# Substitutions in an antibody Fv directed at a bacterial glycine-rich cell wall structural protein

The target is a bacterial glycine-rich cell wall structural protein: MKVMLATKGSALDSEIDDRFARAGYFLIYDDETQHLDVIDNSKQLSHGAGPQAVQIAIDNACCCLLSAIPGENAIKAIKSAGIEVYEAVGLSASQALEKLKTNQLKKL

The starting Fv, numbered sequentially along each chain, is: VH: EVQLVQSGAEVKKPGSSVKVSCKASGYTFTDYYMHWVRQAPGQGLEWIGEIDPYDGTTNYNQKFKDRATLTVDKSTSTAYMELSSLRSEDTAVYYCARAPDVEDGDDELVIWGQGTLVTVSS VL: DIQMTQSPSSVSASVGDRVTITCKASQGILYFLAWYQQKPGKSPKLLIYAANIRQSGVPSRFSDSGSGTDFTLTISSLQPEDFATYFCQQYYSALITFGGGTKVEIK

In silico complex, binder last:
């Protein structure tokens, strides 16, 4: 199962970004292999950021998104693709993953 | 009450330039992308480009890239669209339109100006 | 560029009729689609975004179905104020594009 996280930094100790589409980074964590793919989003132009962020989650076959609350456009597209969305602001990426595992995150 | 108020109609000769203004009020000008769209008489909508009013970053439809210039004046909350080397087929109503908050990165056009007719005739 | 093809180009209808308008994208756009209403001499007005979310103040008789490439705007019971031209728009790409428009006229 692959989990996408919208973060301020490129490591699992990085904080979840306050923004979804314009987050500094997207981390793709595979919980079976413990592999981490890092997508640098820090230079993304603002226009088209929403659709591109959603497409990243879809292209990586992510089950789950751990992020700030996405905008209405993004939530619609993510949920329609069968991806579950959890609010994780205030946590590091590793903290968010742990709380997902123990069902302690708010599902959107 | 969010408003976009555009400058008045213009009549121009071929080869000249036009600069259309769009005065924004009722919201934080720098938080929302401004788009420009035109509509020739009896025709559909054509996107010209967008500008981030915070830093002036622009993105243009390739068709207009060499002739269109989008700018903002943050102190007056006003966006501008300048089109140079005008031709008769540039006769159209030019609209400014505001997208959602820049943080969302989405481009549906929520608020529209009233439109500015630019007529190019020889 | 993503081409948006609207059909029909016009429709003649009576008050109370059900009207459907289709919009087809040249490639998948997920749910990043908007619909606009434009009355003569007026600027366009956003009706629907994210394929099927109504903008605030838009009557429930306006709805959309579809995803990916094929979208349909439905007006379930046409009212006198609904005679207008309707445009679809994709915003999946940073280069946004519009459909050619559909004029809804009084029969």
């Amino acid at each position: 199962m692959k989990v996408m996280l919208a973060t301020k930094g490129s490591a699992l100790d990085s904080e979840i970004d306050d923004r979804f589409a314009r987050a500094g980074y997207f981390l793709i964590y595979d919980d079976e292999t413990q592999h981490l793919d890092v997508i640098d989003n820090s230079k993304q132009l603002s226009h088209g950021a929403g659709p591109q962020a959603v497409q990243i989650a879809i292209d990586n076959a992510c089950c789950c998104l751990l992020s700030a609350i996405p905008g209405e456009n993004a939530i619609k597209a993510i949920k329609s693709a069968g991806i579950e969305v959890y609010e994780a602001v205030g946590l590091s990426a590793s903290q968010a993953l742990e709380k997902l595992k123990t069902n302690q995150l708010k599902k959107l | 009450e969010v408003q976009l108020v555009q400058s008045g109609a213009e009549v121009k000769k071929p080869g000249s330039s036009v600069k259309v203004s769009c005065k924004a009020s009722g919201y934080t000008f720098t938080d929302y992308y401004m788009h420009w769209v035109r509509q020739a008489p009896g025709q559909g909508l054509e996107w010209i480009g967008e500008i981030d009013p915070y830093d002036g970053t622009t993105n243009y439809n390739q068709k207009f890239k060499d002739r269109a210039t989008l700018t903002v004046d943050k102190s007056t909350s006003t966006a501008y669209m300048e089109l140079s080397s005008l031709r008769s087929e540039d006769t159209a109503v030019y609209y400014c339109a505001r997208a959602p908050d820049v943080e969302d990165g989405d481009d549906e056009l929520v608020i529209w100006g009233q439109g500015t007719l630019v007529t190019v005739s020889s | 560029d993503i081409q948006m093809t609207q059909s029909p180009s016009s429709v003649s209808a009576s008050v109370g009729d059900r009207v459907t308008i289709t919009c087809k994208a040249s490639q998948g756009i997920l749910y990043f689609l908007a619909w606009y209403q434009q009355k003569p001499g007026k600027s366009p007005k956003l009706l629907i975004y994210a394929a099927n979310i109504r903008q605030s103040g838009v009557p429930s008789r306006f709805s959309d179905s579809g995803s990916g490439t094929d979208f349909t705007l439905t007006i379930s019971s046409l009212q006198p104020e609904d005679f207008a031209t309707y445009f679809c728009q994709q915003y999946y790409s940073a280069l946004i594009t519009f459909g050619g428009g559909t004029k809804v006229e009084i029969k």

All structures and effects on binding described here are computed predictions, not laboratory measurements.

## 1. Heavy-chain G105L and light-chain N52Q

Heavy-chain Gly105, in CDR-H3, shares a backbone hydrogen bond with target Gly48, while light-chain Asn52, in CDR-L2, hydrogen-bonds to target Lys76. Enlarging both through G105L and N52Q is predicted to be harmful, and the starting Fv remains the parent sequence. The mutant cannot be placed reliably on the target. Leucine may crowd a close backbone approach, but its effect cannot be separated from that of the glutamine.

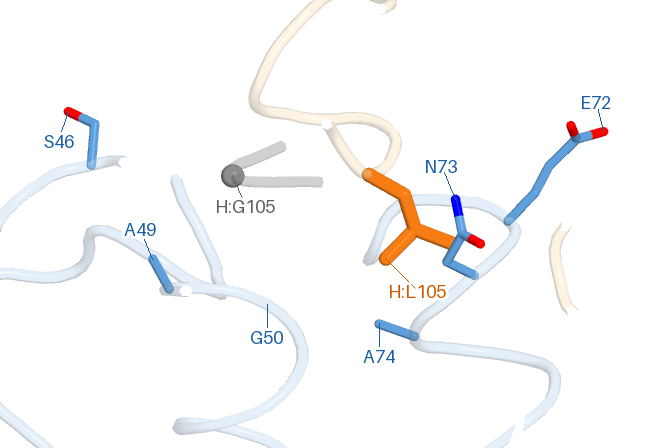
Heavy-chain G105L is overlaid on the parent's pose, with the old residue in gray, the new in orange and target residues, including Ala49, Gly50 and Asn73, in blue. Only one of the repeated predictions is pictured each time, with dashes for its possible hydrogen bonds; a bond that most other predictions lack is treated as absent in the text.

## 2. Heavy-chain T57D

T57D places a carboxylate in CDR-H2, where heavy-chain Thr57 has no consistent contact with the target. The substitution is predicted to stabilize the complex and enters the parent sequence. Asp57 only grazes target Leu45 and His47, but heavy-chain Tyr33 gains a hydrogen bond to the backbone of target Ser46. Meanwhile, heavy-chain Gly105 loses its bond to target Gly48, and light-chain Tyr92 its packing against target Pro51. The benefit may reflect a resettling around the target's His47 loop.

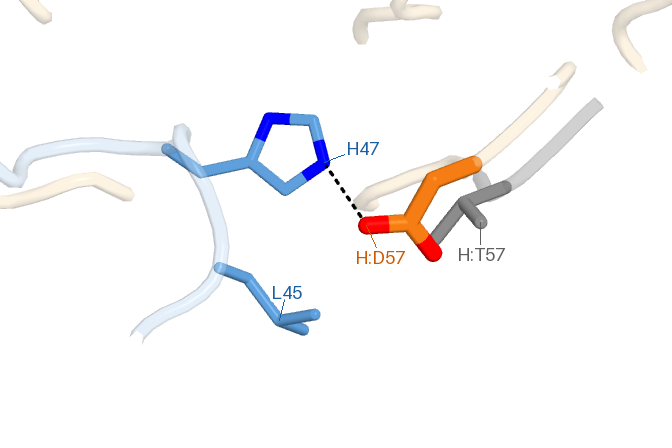
Heavy-chain T57D is shown beside target Leu45 and His47.

## 3. Heavy-chain D57S and light-chain Y31F

D57S removes the heavy-chain charge near target Leu45 and His47, and Y31F takes the hydroxyl from a CDR-L1 ring lying against target Lys76 and Ser80. By the model, this mutant is less likely to bind, and it is set aside. Phe31 keeps the ring's contacts, whereas Ser57 makes no lasting ones. Heavy-chain Asp107 gains a bond to the target Gly48 backbone, but light-chain Phe32 and Ala50 lose their packing against target Val54 and Lys76, respectively. Either substitution could be responsible.

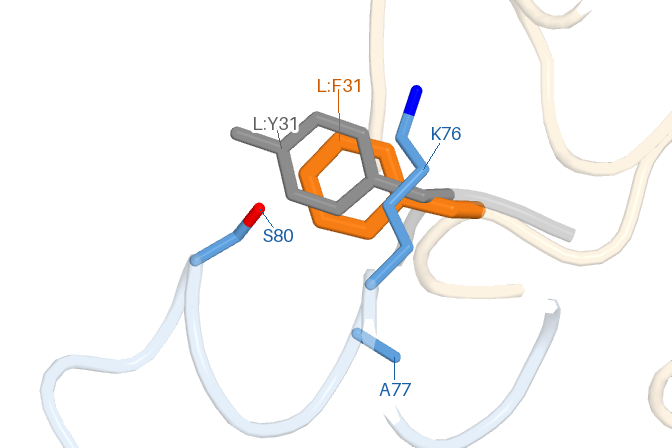
Light-chain Y31F is shown with target Lys76, Ala77 and Ser80.

## 4. Heavy-chain E108D

Heavy-chain Glu108, in CDR-H3, hydrogen-bonds to Asn73 on a target helix, and E108D shortens it by one methylene. This is expected to hurt greatly, so the glutamate stays. Asp108 still bonds to Asn73, and light-chain Tyr49 gains contact with the same residue, so the contacts do not explain the penalty. The shorter side chain may reach its partner only with strain.

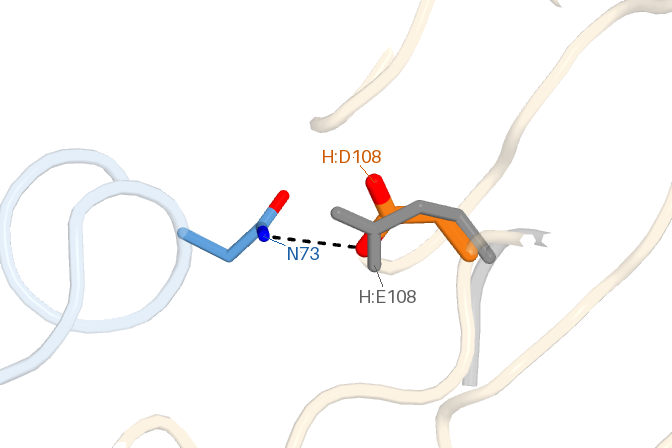
Heavy-chain E108D is shown beside target Asn73.

## 5. Light-chain F32M and Y92L

Light-chain Phe32, in CDR-L1, rests on target Pro51, Val54, Asn73 and Ala77, while Tyr92, in CDR-L3, hydrogen-bonds to target Gln55. Together, F32M and Y92L are predicted to destabilize the complex severely, and neither is kept. No dependable binding mode emerges. Flexible methionine may cover this largely nonpolar patch less well than a ring, and leucine has no polar group to offer Gln55.

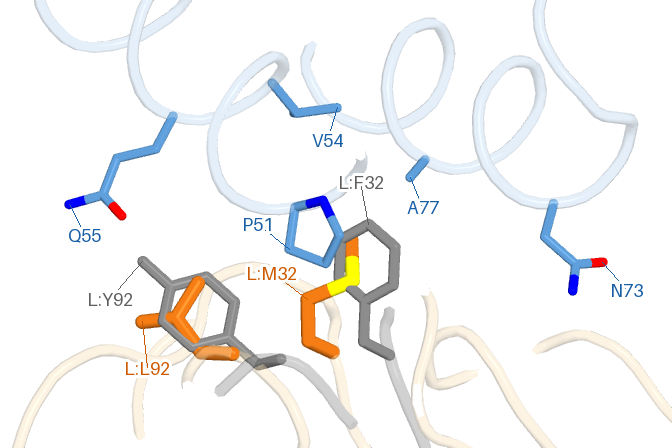
Light-chain F32M and Y92L are shown with target Pro51, Val54, Gln55, Asn73 and Ala77.

## 6. Heavy-chain E108S

E108S puts a small, neutral residue in place of the heavy-chain glutamate that bonds to target Asn73. The mutant is far less likely to bind, by the model, and the parent sequence stands. Its position on the target is uncertain. Since aspartate keeps the charge and also fares badly, the length of glutamate probably matters.

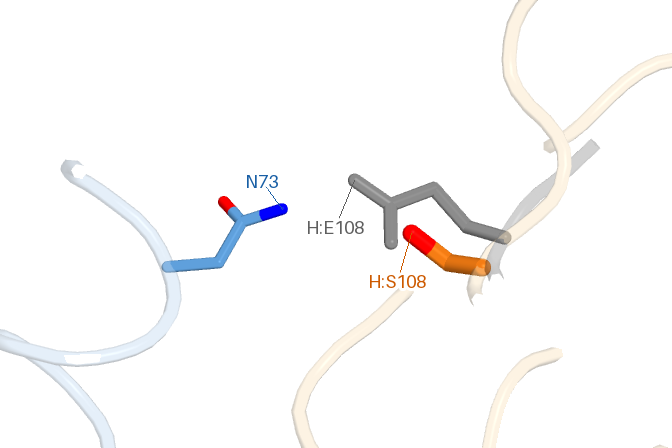
Heavy-chain E108S is shown beside target Asn73.

## 7. Heavy-chain Y33F and light-chain Y92L

Heavy-chain Tyr33, in CDR-H1, lies against target Ser46 and His47, hydrogen-bonding to both backbones and to the serine side chain. Light-chain Tyr92 bonds to target Gln55. Combining Y33F with Y92L is predicted to be very harmful, and both tyrosines are retained. Phe33 preserves the packing without the hydrogen bonds, and Leu92 merely brushes target Pro51. The missing hydroxyls are a likely cause, although the share of each is unknown.

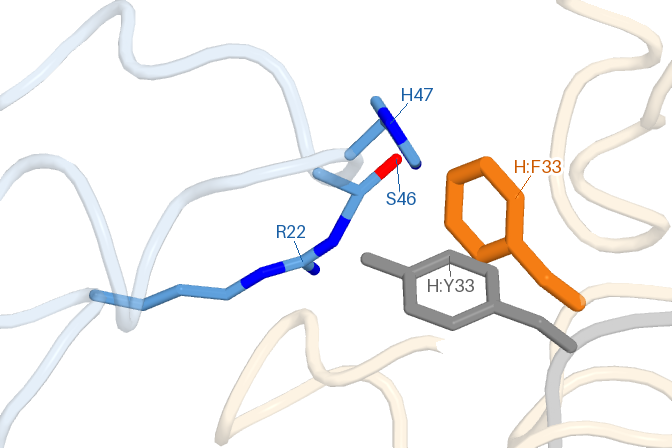
Heavy-chain Y33F is shown with target Arg22, Ser46 and His47.

## 8. Light-chain Y49K and I53W

Light-chain Tyr49, a framework residue, presses against target Glu72 and hydrogen-bonds to it, while Ile53, in CDR-L2, touches it lightly. The mutant carrying Y49K and I53W is predicted to form a much less stable complex and is dropped. Lys49 makes no salt bridge with Glu72 and only skims target Asn73. Trp53 lies against target Glu72 and Lys76, but light-chain Ala50 and Asn52 lose their hold on Lys76. Light-chain Tyr92 regains target Pro51 as Phe32 loses target Val54. The added bulk apparently cannot make up for the lost contacts.

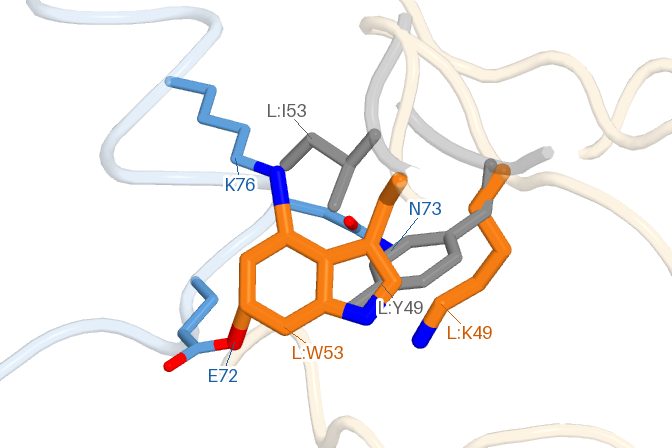
Light-chain Y49K and I53W are shown with target Glu72, Asn73 and Lys76.

## 9. Heavy-chain E103W

Heavy-chain Glu103, in CDR-H3, contacts target Arg19 and forms a salt bridge with target Arg22. E103W is expected to hurt and is not adopted. Tryptophan keeps the Arg19 contact but forfeits the salt bridge, and again light-chain Tyr92 gains target Pro51 while Phe32 loses target Val54. An acid probably suits this basic loop better than a large neutral ring.

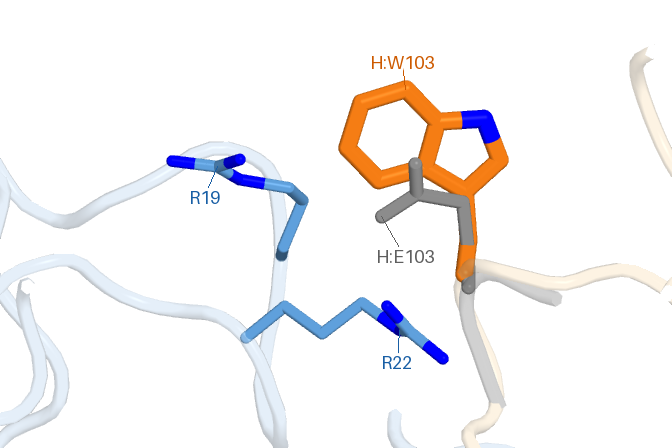
Heavy-chain E103W is shown with target Arg19 and Arg22.

## 10. Heavy-chain D104E and D106N

In CDR-H3, heavy-chain Asp104 lightly touches target Ala21, Gly50 and Gly71, and Asp106 sits against target Asn73 and hydrogen-bonds to it. D104E and D106N are jointly predicted to be helpful, and both pass into the parent sequence. Glu104 makes only glancing contacts, and Asn106 stays against Asn73 without the hydrogen bond, while the backbone of heavy-chain Val102 gains a bond to target Arg22. A longer side chain, a reduced charge or both may let the loop settle more favorably.

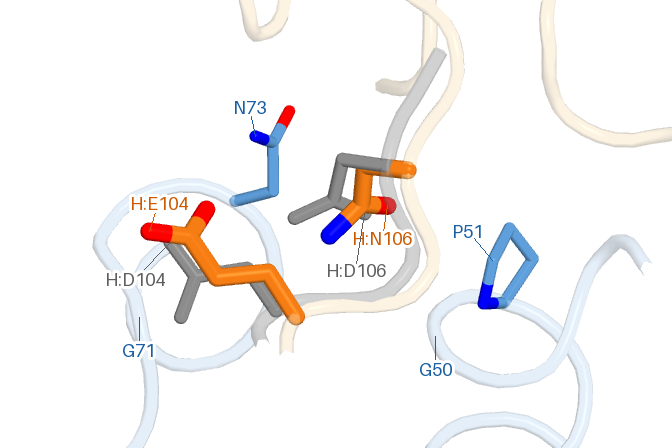
Heavy-chain D104E and D106N are shown with target Gly50, Pro51, Gly71 and Asn73.

## 11. Heavy-chain N106D and light-chain Y91F

Heavy-chain Asn106 and light-chain Tyr91, in CDR-L3, both lie against target Asn73, and the tyrosine also hydrogen-bonds to it. N106D with Y91F is predicted to destabilize the complex strongly, leaving the parent sequence unchanged. The model finds no convincing arrangement for this mutant. Phenylalanine cannot supply the hydrogen bond, which may account for the loss, though the restored charge could contribute.

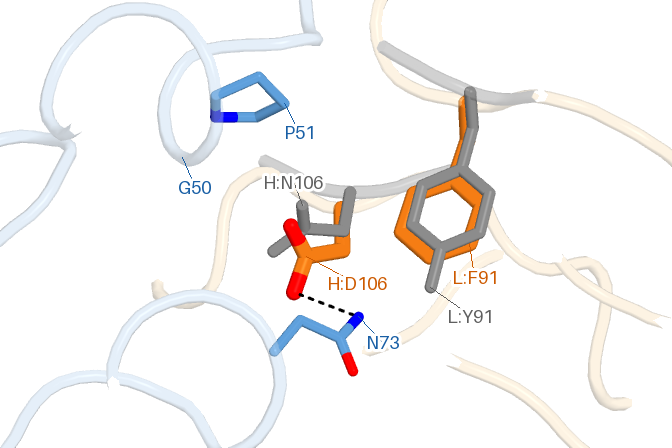
Heavy-chain N106D and light-chain Y91F are shown with target Gly50, Pro51 and Asn73.

## 12. Light-chain Y91R

Y91R alone replaces the light-chain ring and hydroxyl that meet target Asn73. By the model, binding becomes much less likely, so Tyr91 is kept. The complex is too uncertain to assign contacts. Arginine can donate hydrogen bonds, but its flexible, charged side chain is probably a poor stand-in for a hydroxyl held on a rigid ring.

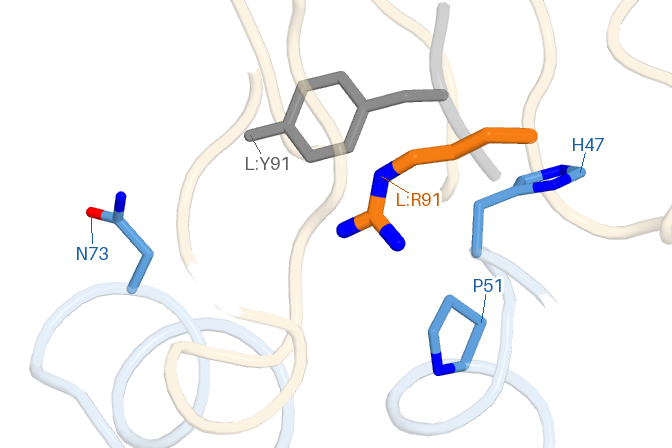
Light-chain Y91R is shown with target His47, Pro51 and Asn73.

## 13. Light-chain I53H

Light-chain Ile53 has only marginal contact with target Glu72. I53H is predicted to be highly harmful and is discarded. No reliable placement results, and so light a contact does not explain so large an effect. Isoleucine may help shape CDR-L2 in a way that a polar ring cannot.

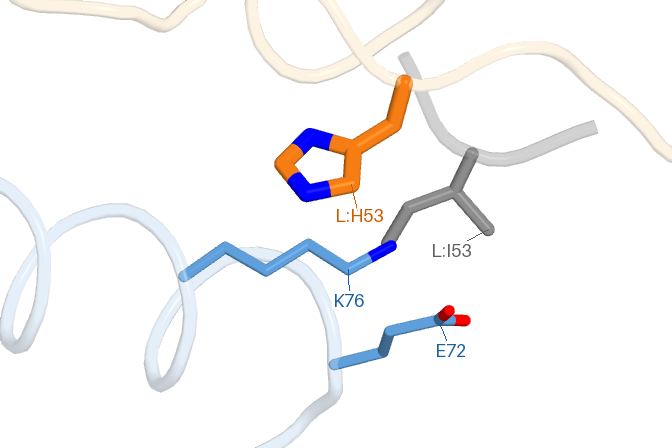
Light-chain I53H is shown with target Glu72 and Lys76.

## 14. Heavy-chain D57S and G105S

In the current parent, heavy-chain Asp57 hydrogen-bonds to target His47, and heavy-chain Gly105 shares a backbone bond with target Gly50. Making both serine, through D57S and G105S, is expected to hurt, and neither is carried forward. Both bonds survive, Ser105 meets target Ala49 and heavy-chain Glu104 meets target Gly71, but heavy-chain Val102 loses its bond to target Arg22. A shift in CDR-H3 or the missing Asp57 charge may outweigh the extra packing.

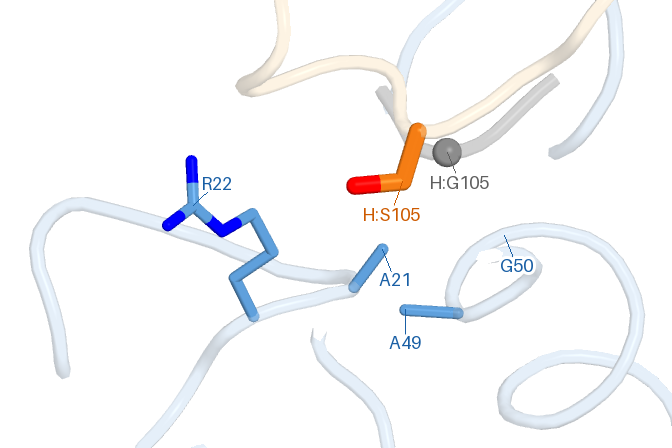
Heavy-chain G105S is shown with target Ala21, Arg22, Ala49 and Gly50.

## 15. Light-chain N52G and R54L

In CDR-L2, light-chain Asn52 hydrogen-bonds to target Lys76, while Arg54 has no persistent target contact. N52G with R54L is predicted to stabilize the complex, and the mutant becomes the parent sequence. Gly52 scarcely reaches Lys76 and Leu54 remains out of contact. However, the backbones of light-chain Ala50 and Ala51 now bond to Lys76, and light-chain Ile53 settles against target Glu72. Glycine may let the lysine approach the loop's carbonyls, although a contribution from R54L cannot be excluded.

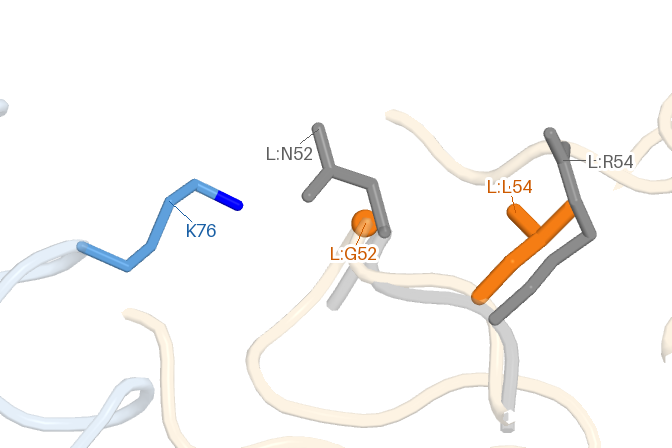
Light-chain N52G and R54L are shown with target Lys76.

## 16. Light-chain Y31V

Light-chain Tyr31 lies along target Lys76, Ala77 and Ser80. Y31V is predicted to be helpful and is retained. Valine keeps contact with Lys76 and Ala77 and gives up Ser80, so no new contact explains the gain. A compact side chain may fit against this helix more easily than an aromatic ring.

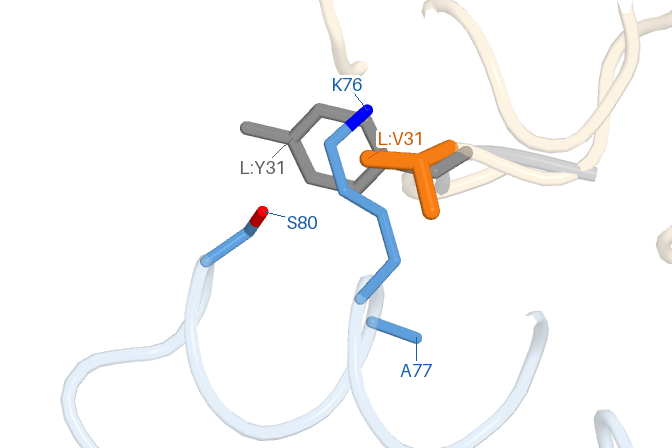
Light-chain Y31V is shown with target Lys76, Ala77 and Ser80.

## The resulting design and what the predictions favor

The best design carries heavy-chain T57D, D104E and D106N with light-chain Y31V, N52G and R54L. By the model, it is far more likely to bind than the starting Fv, and its interface is predicted with confidence.

Its sequence is: VH: EVQLVQSGAEVKKPGSSVKVSCKASGYTFTDYYMHWVRQAPGQGLEWIGEIDPYDGDTNYNQKFKDRATLTVDKSTSTAYMELSSLRSEDTAVYYCARAPDVEEGNDELVIWGQGTLVTVSS VL: DIQMTQSPSSVSASVGDRVTITCKASQGILVFLAWYQQKPGKSPKLLIYAAGILQSGVPSRFSDSGSGTDFTLTISSLQPEDFATYFCQQYYSALITFGGGTKVEIK

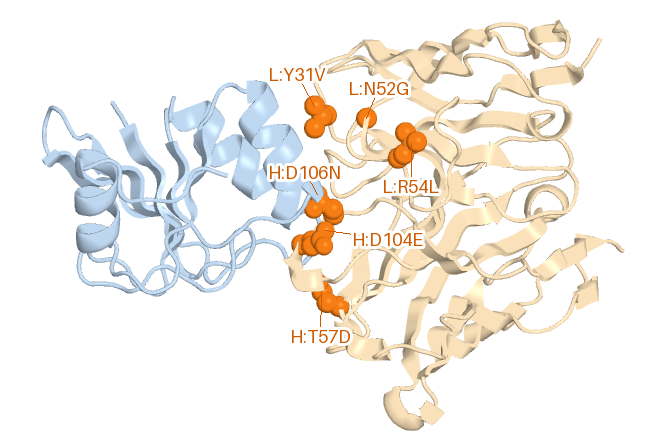
The whole final complex is shown with the target in pale blue, the binder in pale orange and the side chains that differ from the start as orange spheres.

The predictions most clearly favor a precise fit around target Asn73, with glutamate at heavy-chain 108 and tyrosine at light-chain 91. Evidence from paired substitutions also supports asparagine at heavy-chain 106 together with glutamate at 104, phenylalanine at light-chain 32 over the nonpolar patch, and tyrosines at light-chain 49 and 92 for target Glu72 and Gln55.

At target Ser46 and His47, the favored design offers hydrogen bonds from heavy-chain Tyr33, Asp57 and the untested Glu50. In CDR-H3, it keeps an acid at position 103 and glycine at 105. Around target Lys76 and Glu72, the predictions prefer small or aliphatic residues, namely light-chain Val31, Gly52 (tested alongside Leu54) and Ile53, with the CDR-L2 backbone engaging the lysine.

They disfavor shortening heavy-chain Glu108, replacing the hydrogen-bonding tyrosines, and introducing rings at light-chain 53 or heavy-chain 103, even where a mutant appears to keep or add contacts.